Q: The target is arginine--tRNA ligase from Pentapetalae, possibly a single domain of it.

Target sequence: MPHEAQIVLDEDEEHKLGLHLLRFAEAFEDGCINFSPNVLCEYLYGLAEKFTDFYQECKVVGSPQESSRLLLCEATRVVMRNCLQILGITPLDRI

Starting minibinder: MKSKKELKKEAEKVFNKYIDGEEVTEEKIEKAIEEVGYEELMDIILDKFIDSLASGERDKEEIKLLIKAIKLLAYFQKKEN

Modelled complex:
Amino acid sequence: MPHEAQIVLDEDEEHKLGLHLLRFAEAFEDGCINFSPNVLCEYLYGLAEKFTDFYQECKVVGSPQESSRLLLCEATRVVMRNCLQILGITPLDRI
Amino acid sequence: MKSKKELKKEAEKVFNKYIDGEEVTEEKIEKAIEEVGYEELMDIILDKFIDSLASGERDKEEIKLLIKAIKLLAYFQKKEN
Repeated sequence: MPHEAQIVLDEDEEHKLGLHLLRFAEAFEDGCINFSPNVLCEYLYGLAEKFTDFYQECKVVGSPQESSRLLLCEATRVVMRNCLQILGITPLDRI
Repeated sequence: MKSKKELKKEAEKVFNKYIDGEEVTEEKIEKAIEEVGYEELMDIILDKFIDSLASGERDKEEIKLLIKAIKLLAYFQKKEN
């Protein structure tokens, strides 16, 4: 019965963060394939906003959902890192 | 691993020297990258952003600085391909 080591999305802000993370593949394609690095920058900024909202509404350390919420934090760190890596090797005009 | 710990310690020194403080500029980001490298700077900036929010330290000015640092890092372009 697999209900213990899984991500649990109880709050609206958890759902919003989770949905934003799932859309990473679309932002990656738009940023790399369509040569639209501004879309990837906007994705990254939106992810930072969604993570900030998540933290303000959801306690991470010391909550019953600590394990699940730490997974969301780590997923966010990984996705942001990937965005910055891609942006760091992609030619960008200054805006 | 030992070198990973040493790189993290160096990145934290560079973060404190160029990023943590009153303002973040393109020149400061460039110097920080020269001292520790893009990936190490990226990692310490992300760690500070995530850790600031996880610890409950939500100073608006600090969040603004970290977001600006992320944006400047996102716009950085290496000349070497």

A: Every structure and outcome here is a computed prediction, and no affinity has been measured.

Q: What does Glu39Tyr/Leu46Asn do to the binder?

A: It is expected to hurt badly. In the starting design, binder Glu39 forms a salt bridge with target Arg81, and Leu46 rests against target Met80, Arg81 and Leu84. The mutant cannot be placed reliably. Removing a charge pair and making a hydrophobic contact polar could both contribute.

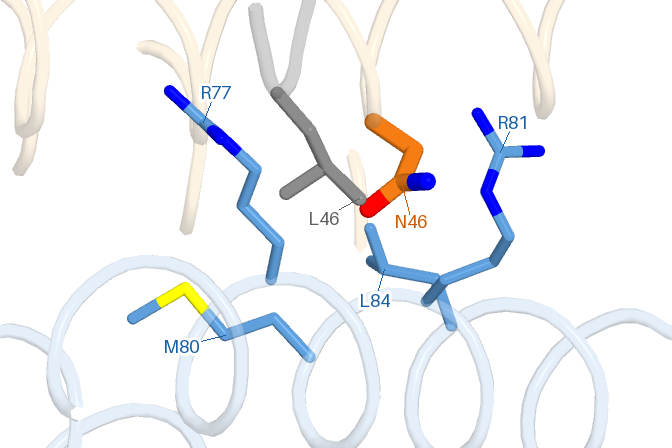
Leu46Asn is shown by target Arg77, Met80, Arg81 and Leu84, with the old side chain gray, the new one orange and target residues blue. Dashes in these pictures mark polar contacts in a single prediction; the discussion ignores those that don't recur across predictions.

Q: And Asp43Lys/Asp47Pro?

A: A large loss is expected, again with no dependable binding position. These binder aspartates in helix 3 pair with target Arg81 and Arg77, respectively. Lysine would bring like charges together, and proline may distort the helix.

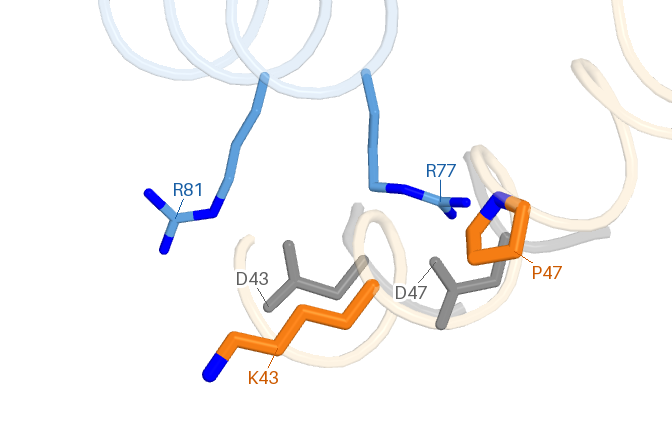
Asp43Lys/Asp47Pro is overlaid on the earlier pose beside target Arg77 and Arg81.

Q: How does Leu53Val/Gln77Gly fare?

A: This pair is expected to help, and it becomes the incumbent, the best design so far. Binder Val53 keeps leucine's contacts with target Phe51 and Tyr55. In helix 4, Gly77 grazes target Leu87 and Gly88, where glutamine had no lasting partner, and binder Lys78 now reaches target Pro37. The smaller side chains may allow a closer fit.

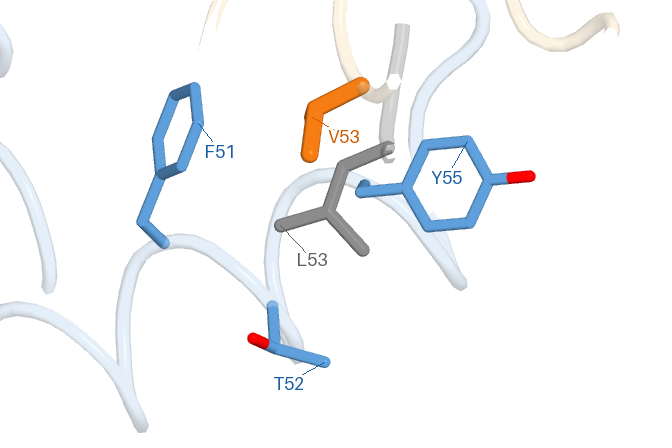
Leu53Val is shown with target Phe51, Thr52 and Tyr55.

Q: What about Tyr38Met/Ser52Met on that incumbent?

A: It is expected to hurt. Binder Tyr38 lies against target Leu84 and Gly88 and hydrogen-bonds to the Leu84 backbone. Methionine cannot donate that bond and meets target Ile89 instead, while Met52 only brushes target Tyr55. The binder shifts, taking its Leu46 away from target Met80 and Leu84.

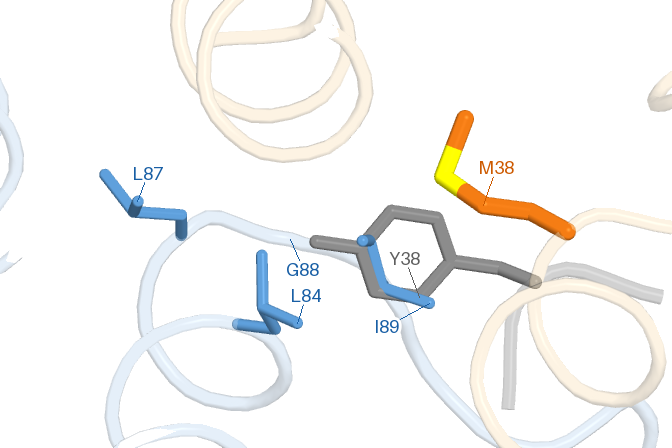
Tyr38Met is shown near target Leu84, Leu87, Gly88 and Ile89.

Q: Take Val53Met/Asn81Gln.

A: These swaps are expected to help and are both carried forward. Binder Met53 holds target Phe51 and Tyr55 and also reaches Cys73, plausibly through its greater length. At the binder's tip, Gln81 trades asparagine's hydrogen bond to the target Leu87 backbone for light contacts around Pro37 and Ile89. Neighboring contacts rearrange too, so neither swap earns sole credit.

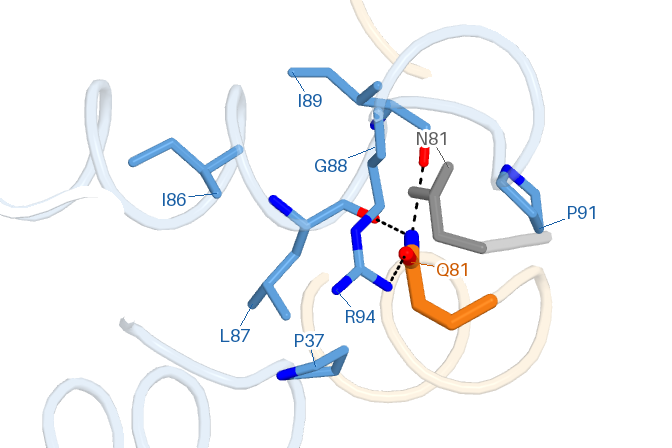
Asn81Gln is shown among target residues including Pro37, Leu87, Ile89 and Pro91.

Q: What happens with Phe49Tyr/Ile70Val/Glu80Ser/Gln81Lys?

A: Together they are expected to hurt. Binder Tyr49 keeps target Phe51 but exchanges Arg77 for Met80. Ile70 sits against target Leu44 and Met80, whereas the shorter valine only skims Leu44 and Leu84. Ser80 grazes target Leu87, and Lys81 bonds to the target Ile86 backbone. Looser hydrophobic packing may outweigh that gain.

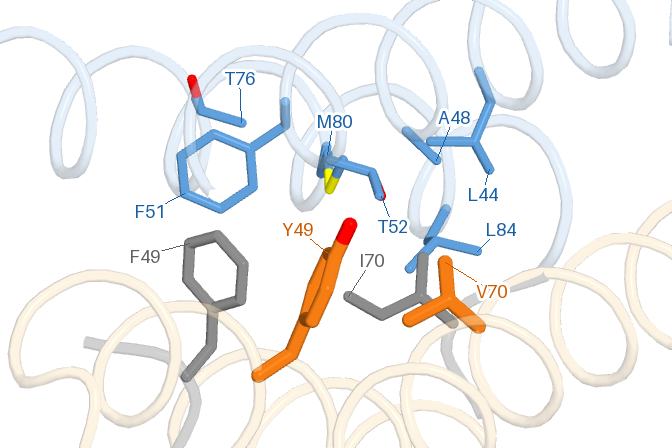
Phe49Tyr and Ile70Val are shown with target residues including Leu44, Phe51, Met80 and Leu84.

Q: And Asp43Ser/Phe49Tyr/Ile63Leu/Gln81Thr?

A: The mutant is expected to hurt binding. Binder Ser43 gives up the salt bridge to target Arg81, Leu63 stays on target Tyr55, and Thr81 remains peripheral. Tyr49 again trades target Arg77 for Met80. Its hydroxyl may suit this largely nonpolar spot poorly, though it never appears alone.

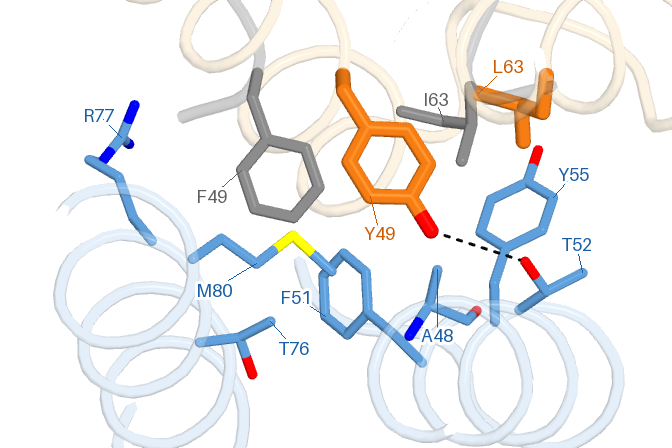
Phe49Tyr and Ile63Leu are shown with target residues including Phe51, Tyr55, Arg77 and Met80.

Q: What is predicted for Ala54Pro/Leu73Asn?

A: It is expected to hurt severely, leaving no credible docked arrangement. Binder Ala54 lightly meets target Val61 and Leu70, and Leu73 leans on target Leu84. Proline could disrupt helix 3, while asparagine is a poor partner for leucine.

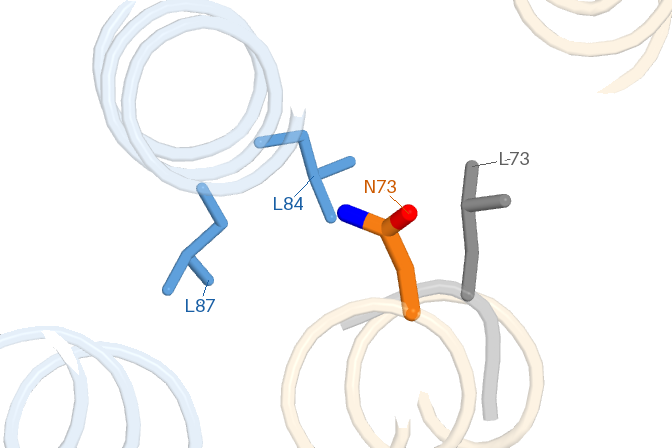
Leu73Asn is superimposed on the earlier pose near target Leu84 and Leu87.

Q: Consider Leu46Asn/Arg58Gln/Lys71Arg/Lys78Asp.

A: Expect these to hurt greatly, with the complex too uncertain to read. In the incumbent, Leu46 covers target Arg77, Met80 and Arg81, and Arg58 bonds to the backbone of target Tyr55 and Gln56. Binder Lys71 meets target Tyr45, and Lys78 lies along target Pro37, Asn38 and Cys41. Leu46Asn recurs in a heavy loss, making it a suspect without isolating it.

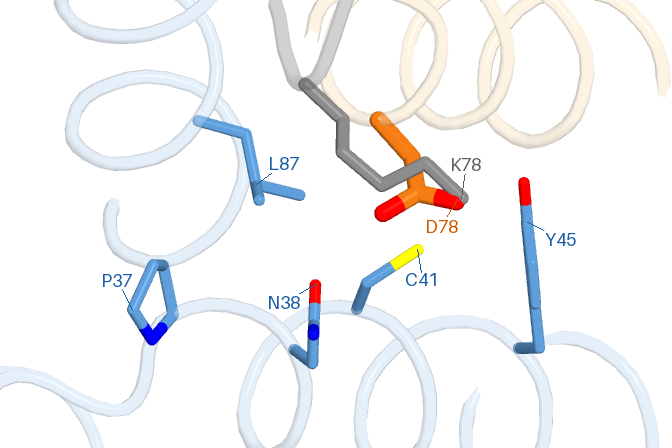
Lys78Asp is shown with target residues including Pro37, Asn38 and Cys41.

Q: Where does Ile50Asp/Met53Val/Ile67Leu/Tyr75Glu land?

A: It is expected to help and takes over as the incumbent. Binder Leu67 keeps target Ala48 and adds Met80. Glu75 hydrogen-bonds to target Tyr45, which tyrosine only grazed, and Val53 retains methionine's partners. Asp50, however, gives up isoleucine's packing and sits near the like-charged target Glu74. The gains on helix 4 may outweigh that apparent cost.

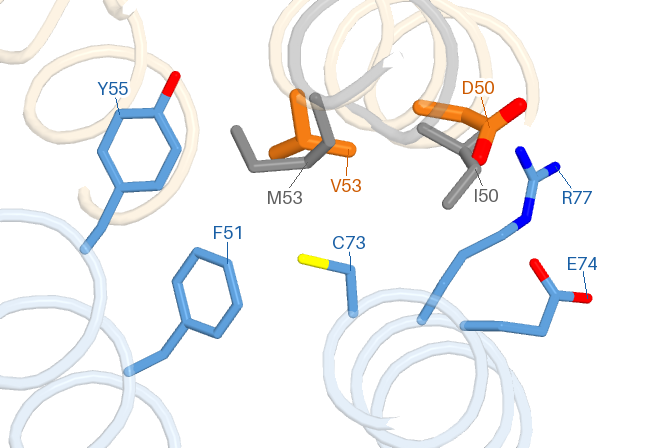
Ile50Asp and Met53Val are shown with target Phe51, Tyr55, Cys73, Glu74 and Arg77.

Q: How about Tyr38Phe/Asp50Glu/Ser52Gly/Ala74Val?

A: This set is expected to hurt considerably. Binder Glu50 gains a salt bridge to target Arg77, and Val74 presses on target Cys41, Leu44, Tyr45 and Leu87, which alanine only brushes. But Phe38 loses the hydrogen bond to target Leu84, and Gly52, still grazing target Tyr55, may loosen the helix. Val74 might also crowd its site.

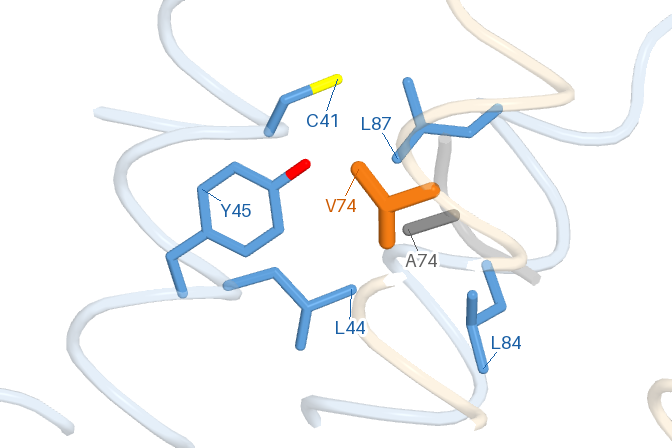
Ala74Val is shown with target Cys41, Leu44, Tyr45, Leu84 and Leu87.

Q: And Asp59His/Ala74Met?

A: These are expected to hurt. Binder Met74 meets the same target residues as valine did. His59 loses aspartate's faint contact with target Tyr55, and the adjacent binder Arg58 loses contacts with target Tyr55, Gln56 and Lys59. Either crowding at 74 or a disturbed loop could be responsible.

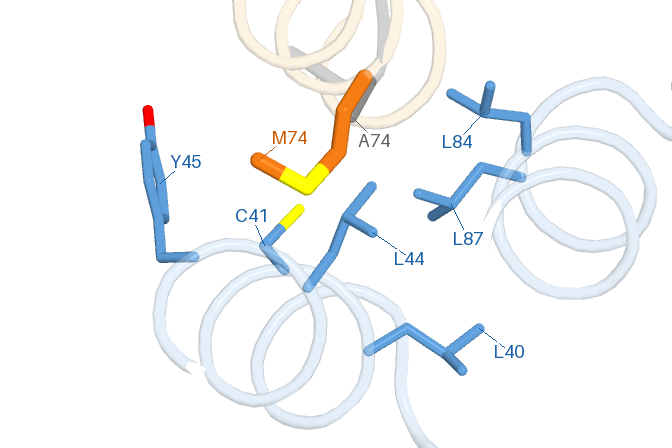
Ala74Met is shown among target residues including Cys41, Leu44, Tyr45 and Leu87.

Q: What does Tyr38Glu/Asp47Lys do?

A: It is expected to make little difference, so the incumbent stays. Binder Glu38 meets target Ile89 instead of Leu84 and Gly88, and Lys47 abandons the salt bridge to target Arg77. Binder Lys64 picks up target Thr52, but the contacts don't really explain why these losses are tolerated.

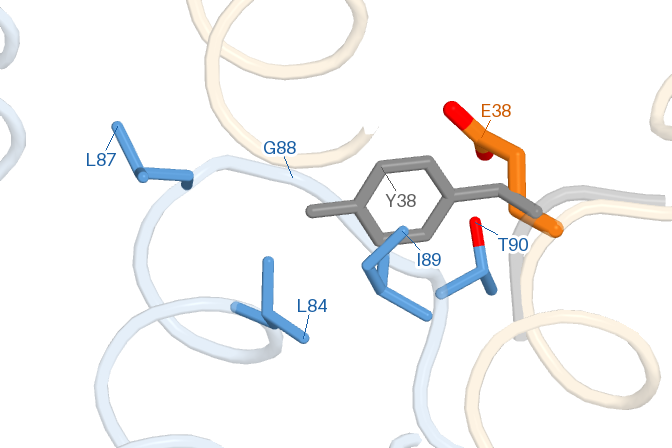
Tyr38Glu is shown near target Leu84, Leu87, Gly88, Ile89 and Thr90.

Q: What comes of Leu46Tyr/Val53Phe?

A: The two rings are expected to hurt a great deal. Binder Tyr46 loses target Met80 while meeting Leu84, and Phe53 adds target Arg77 to valine's partners. The pose moves, separating binder Tyr38 from target Leu84 and binder Met42 from target Arg81. The combined bulk probably displaces helix 3.

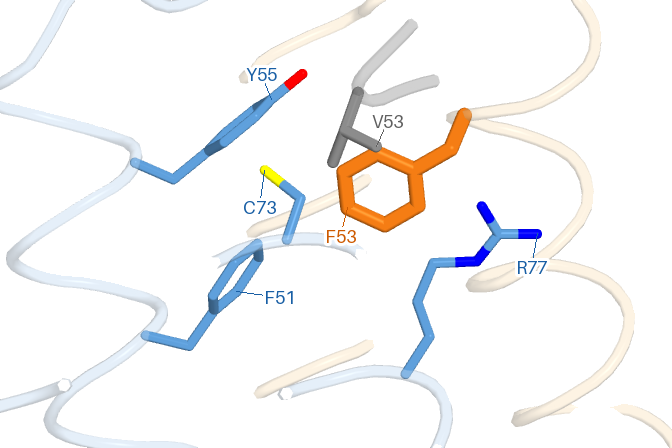
Val53Phe is shown with target Phe51, Tyr55, Cys73 and Arg77.

Q: And Tyr38Val/Ser52Ile?

A: This is expected to hurt. Binder Val38 has no lasting target partner, and Ile52 only skims target Tyr55, as serine does. Binder Arg58 also slips off Tyr55. Since glutamate at 38 was tolerated in another mutant, losing tyrosine may not be the whole cause. Both new residues are beta-branched, which helices disfavor.

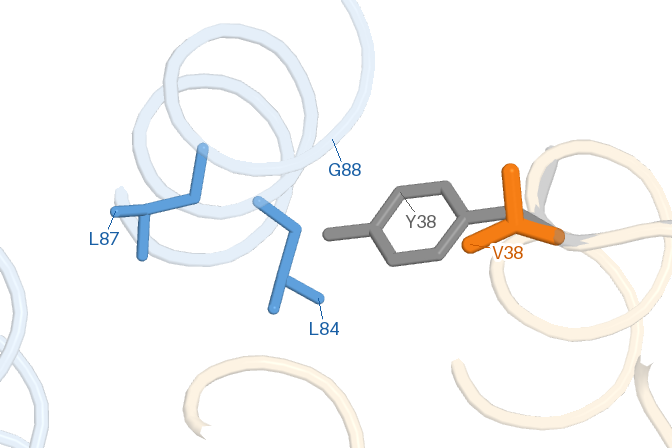
Tyr38Val is shown near target Leu84, Leu87 and Gly88.

Q: How does Val53Tyr/Lys78Phe compare?

A: No real change is expected, and neither swap is kept. Binder Tyr53 leaves target Phe51 and Tyr55 for Leu70 while retaining Cys73. Phe78 covers target Pro37, Asn38 and Cys41 as lysine does, without the hydrogen bond to Asn38. A ring can apparently fit at 53, which casts more suspicion on Tyr46 in the earlier pair.

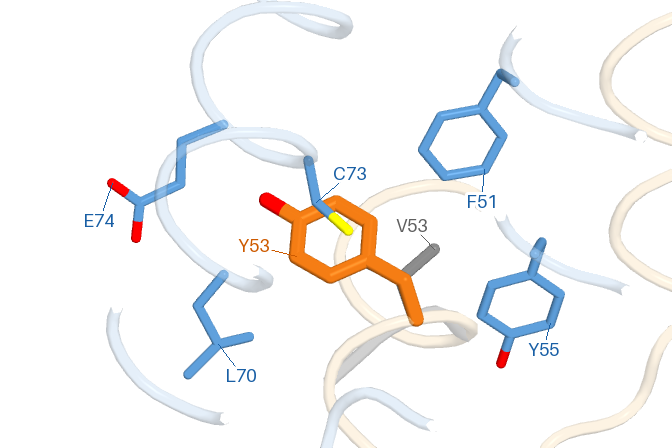
Val53Tyr is shown with target Phe51, Tyr55, Leu70, Cys73 and Glu74.

Q: What about Ile63Phe/Leu67Val?

A: The pair is expected to hurt. Binder Phe63 adds target Thr52 to isoleucine's partners, Phe51 and Tyr55. Binder Val67, though, loses target Met80 and only grazes Ala48 and Thr52. The ring may not compensate for the space that leucine vacates.

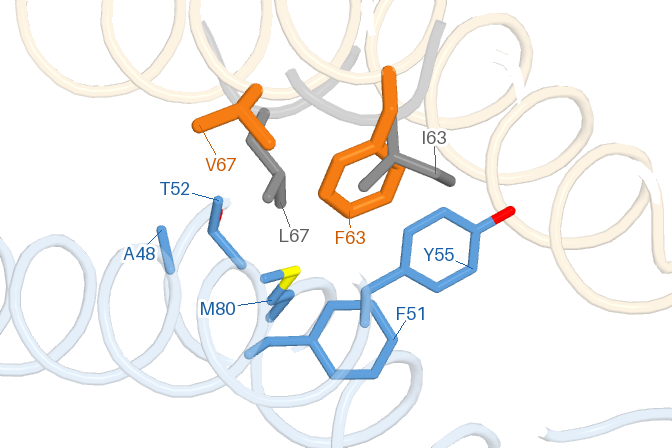
Ile63Phe/Leu67Val is shown with target Ala48, Phe51, Thr52, Tyr55 and Met80.

Q: And Leu46Val/Lys64Asp?

A: These swaps are expected to hurt. Binder Val46 keeps target Met80 and Arg81 and meets Leu84, but loses Arg77. Asp64 hydrogen-bonds to target Gln56, which lysine only brushes. The binder shifts, and its Tyr38 leaves target Leu84 and Gly88, perhaps because valine seats the helix differently.

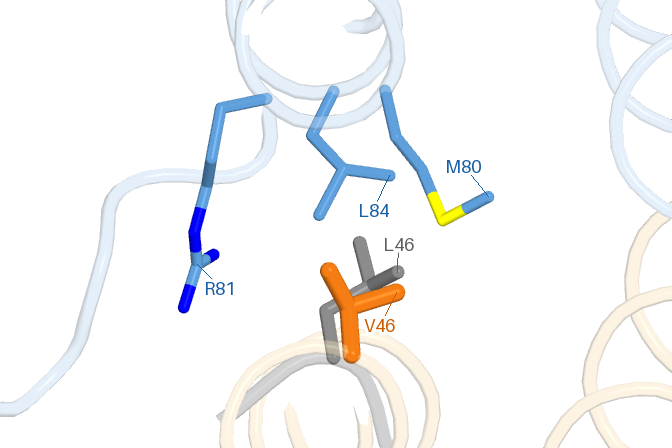
Leu46Val is shown by target Met80, Arg81 and Leu84, with the old binder overlaid on the new pose.

Q: Which design is best overall?

A: The incumbent carrying Ile50Asp/Leu53Val/Ile67Leu/Tyr75Glu/Gln77Gly/Asn81Gln relative to the start. It is predicted to bind far better than the starting design, with a confidently modelled interface.

Its sequence: MKSKKELKKEAEKVFNKYIDGEEVTEEKIEKAIEEVGYEELMDIILDKFDDSVASGERDKEEIKLLLKAIKLLAEFGKKEQ

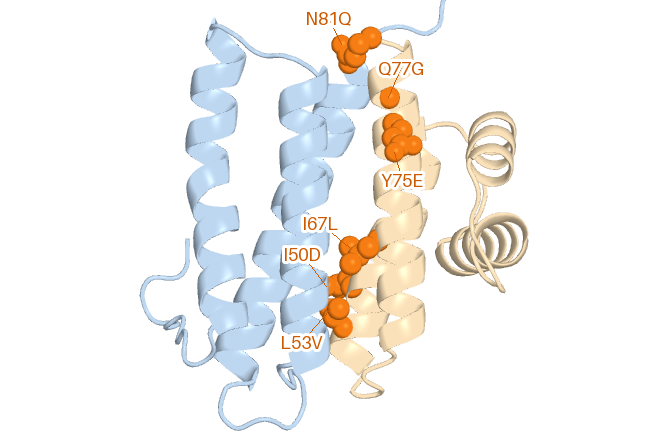
The final complex has the target pale blue, the binder pale orange and side chains that differ from the start as orange spheres.

Q: What does this target want from a binder?

A: The predictions favor a hydrophobic core spanning two helices. Binder Met42, Leu46, Phe49, Leu67, Ile70 and Leu73 cover the target surface around Leu44, Ala48, Met80, Arg81 and Leu84, while Val53 and Ile63 meet target Phe51 and Tyr55. Leucine looks best at 46, whereas 53 accepts several sizes.

At the edges, they favor binder Asp43 opposite target Arg81, Glu75 bonding to target Tyr45, and Arg58 and Lys60 reaching the target Gln56 backbone. Binder Tyr38, Asp47 and Lys78 make good contacts but appear replaceable in some combinations.

They disfavor helical prolines, asparagine at binder 46 or 73, valine at 67 or 70, and anything larger than alanine at 74. Each of these comes with other swaps, so the individual lessons remain inferences.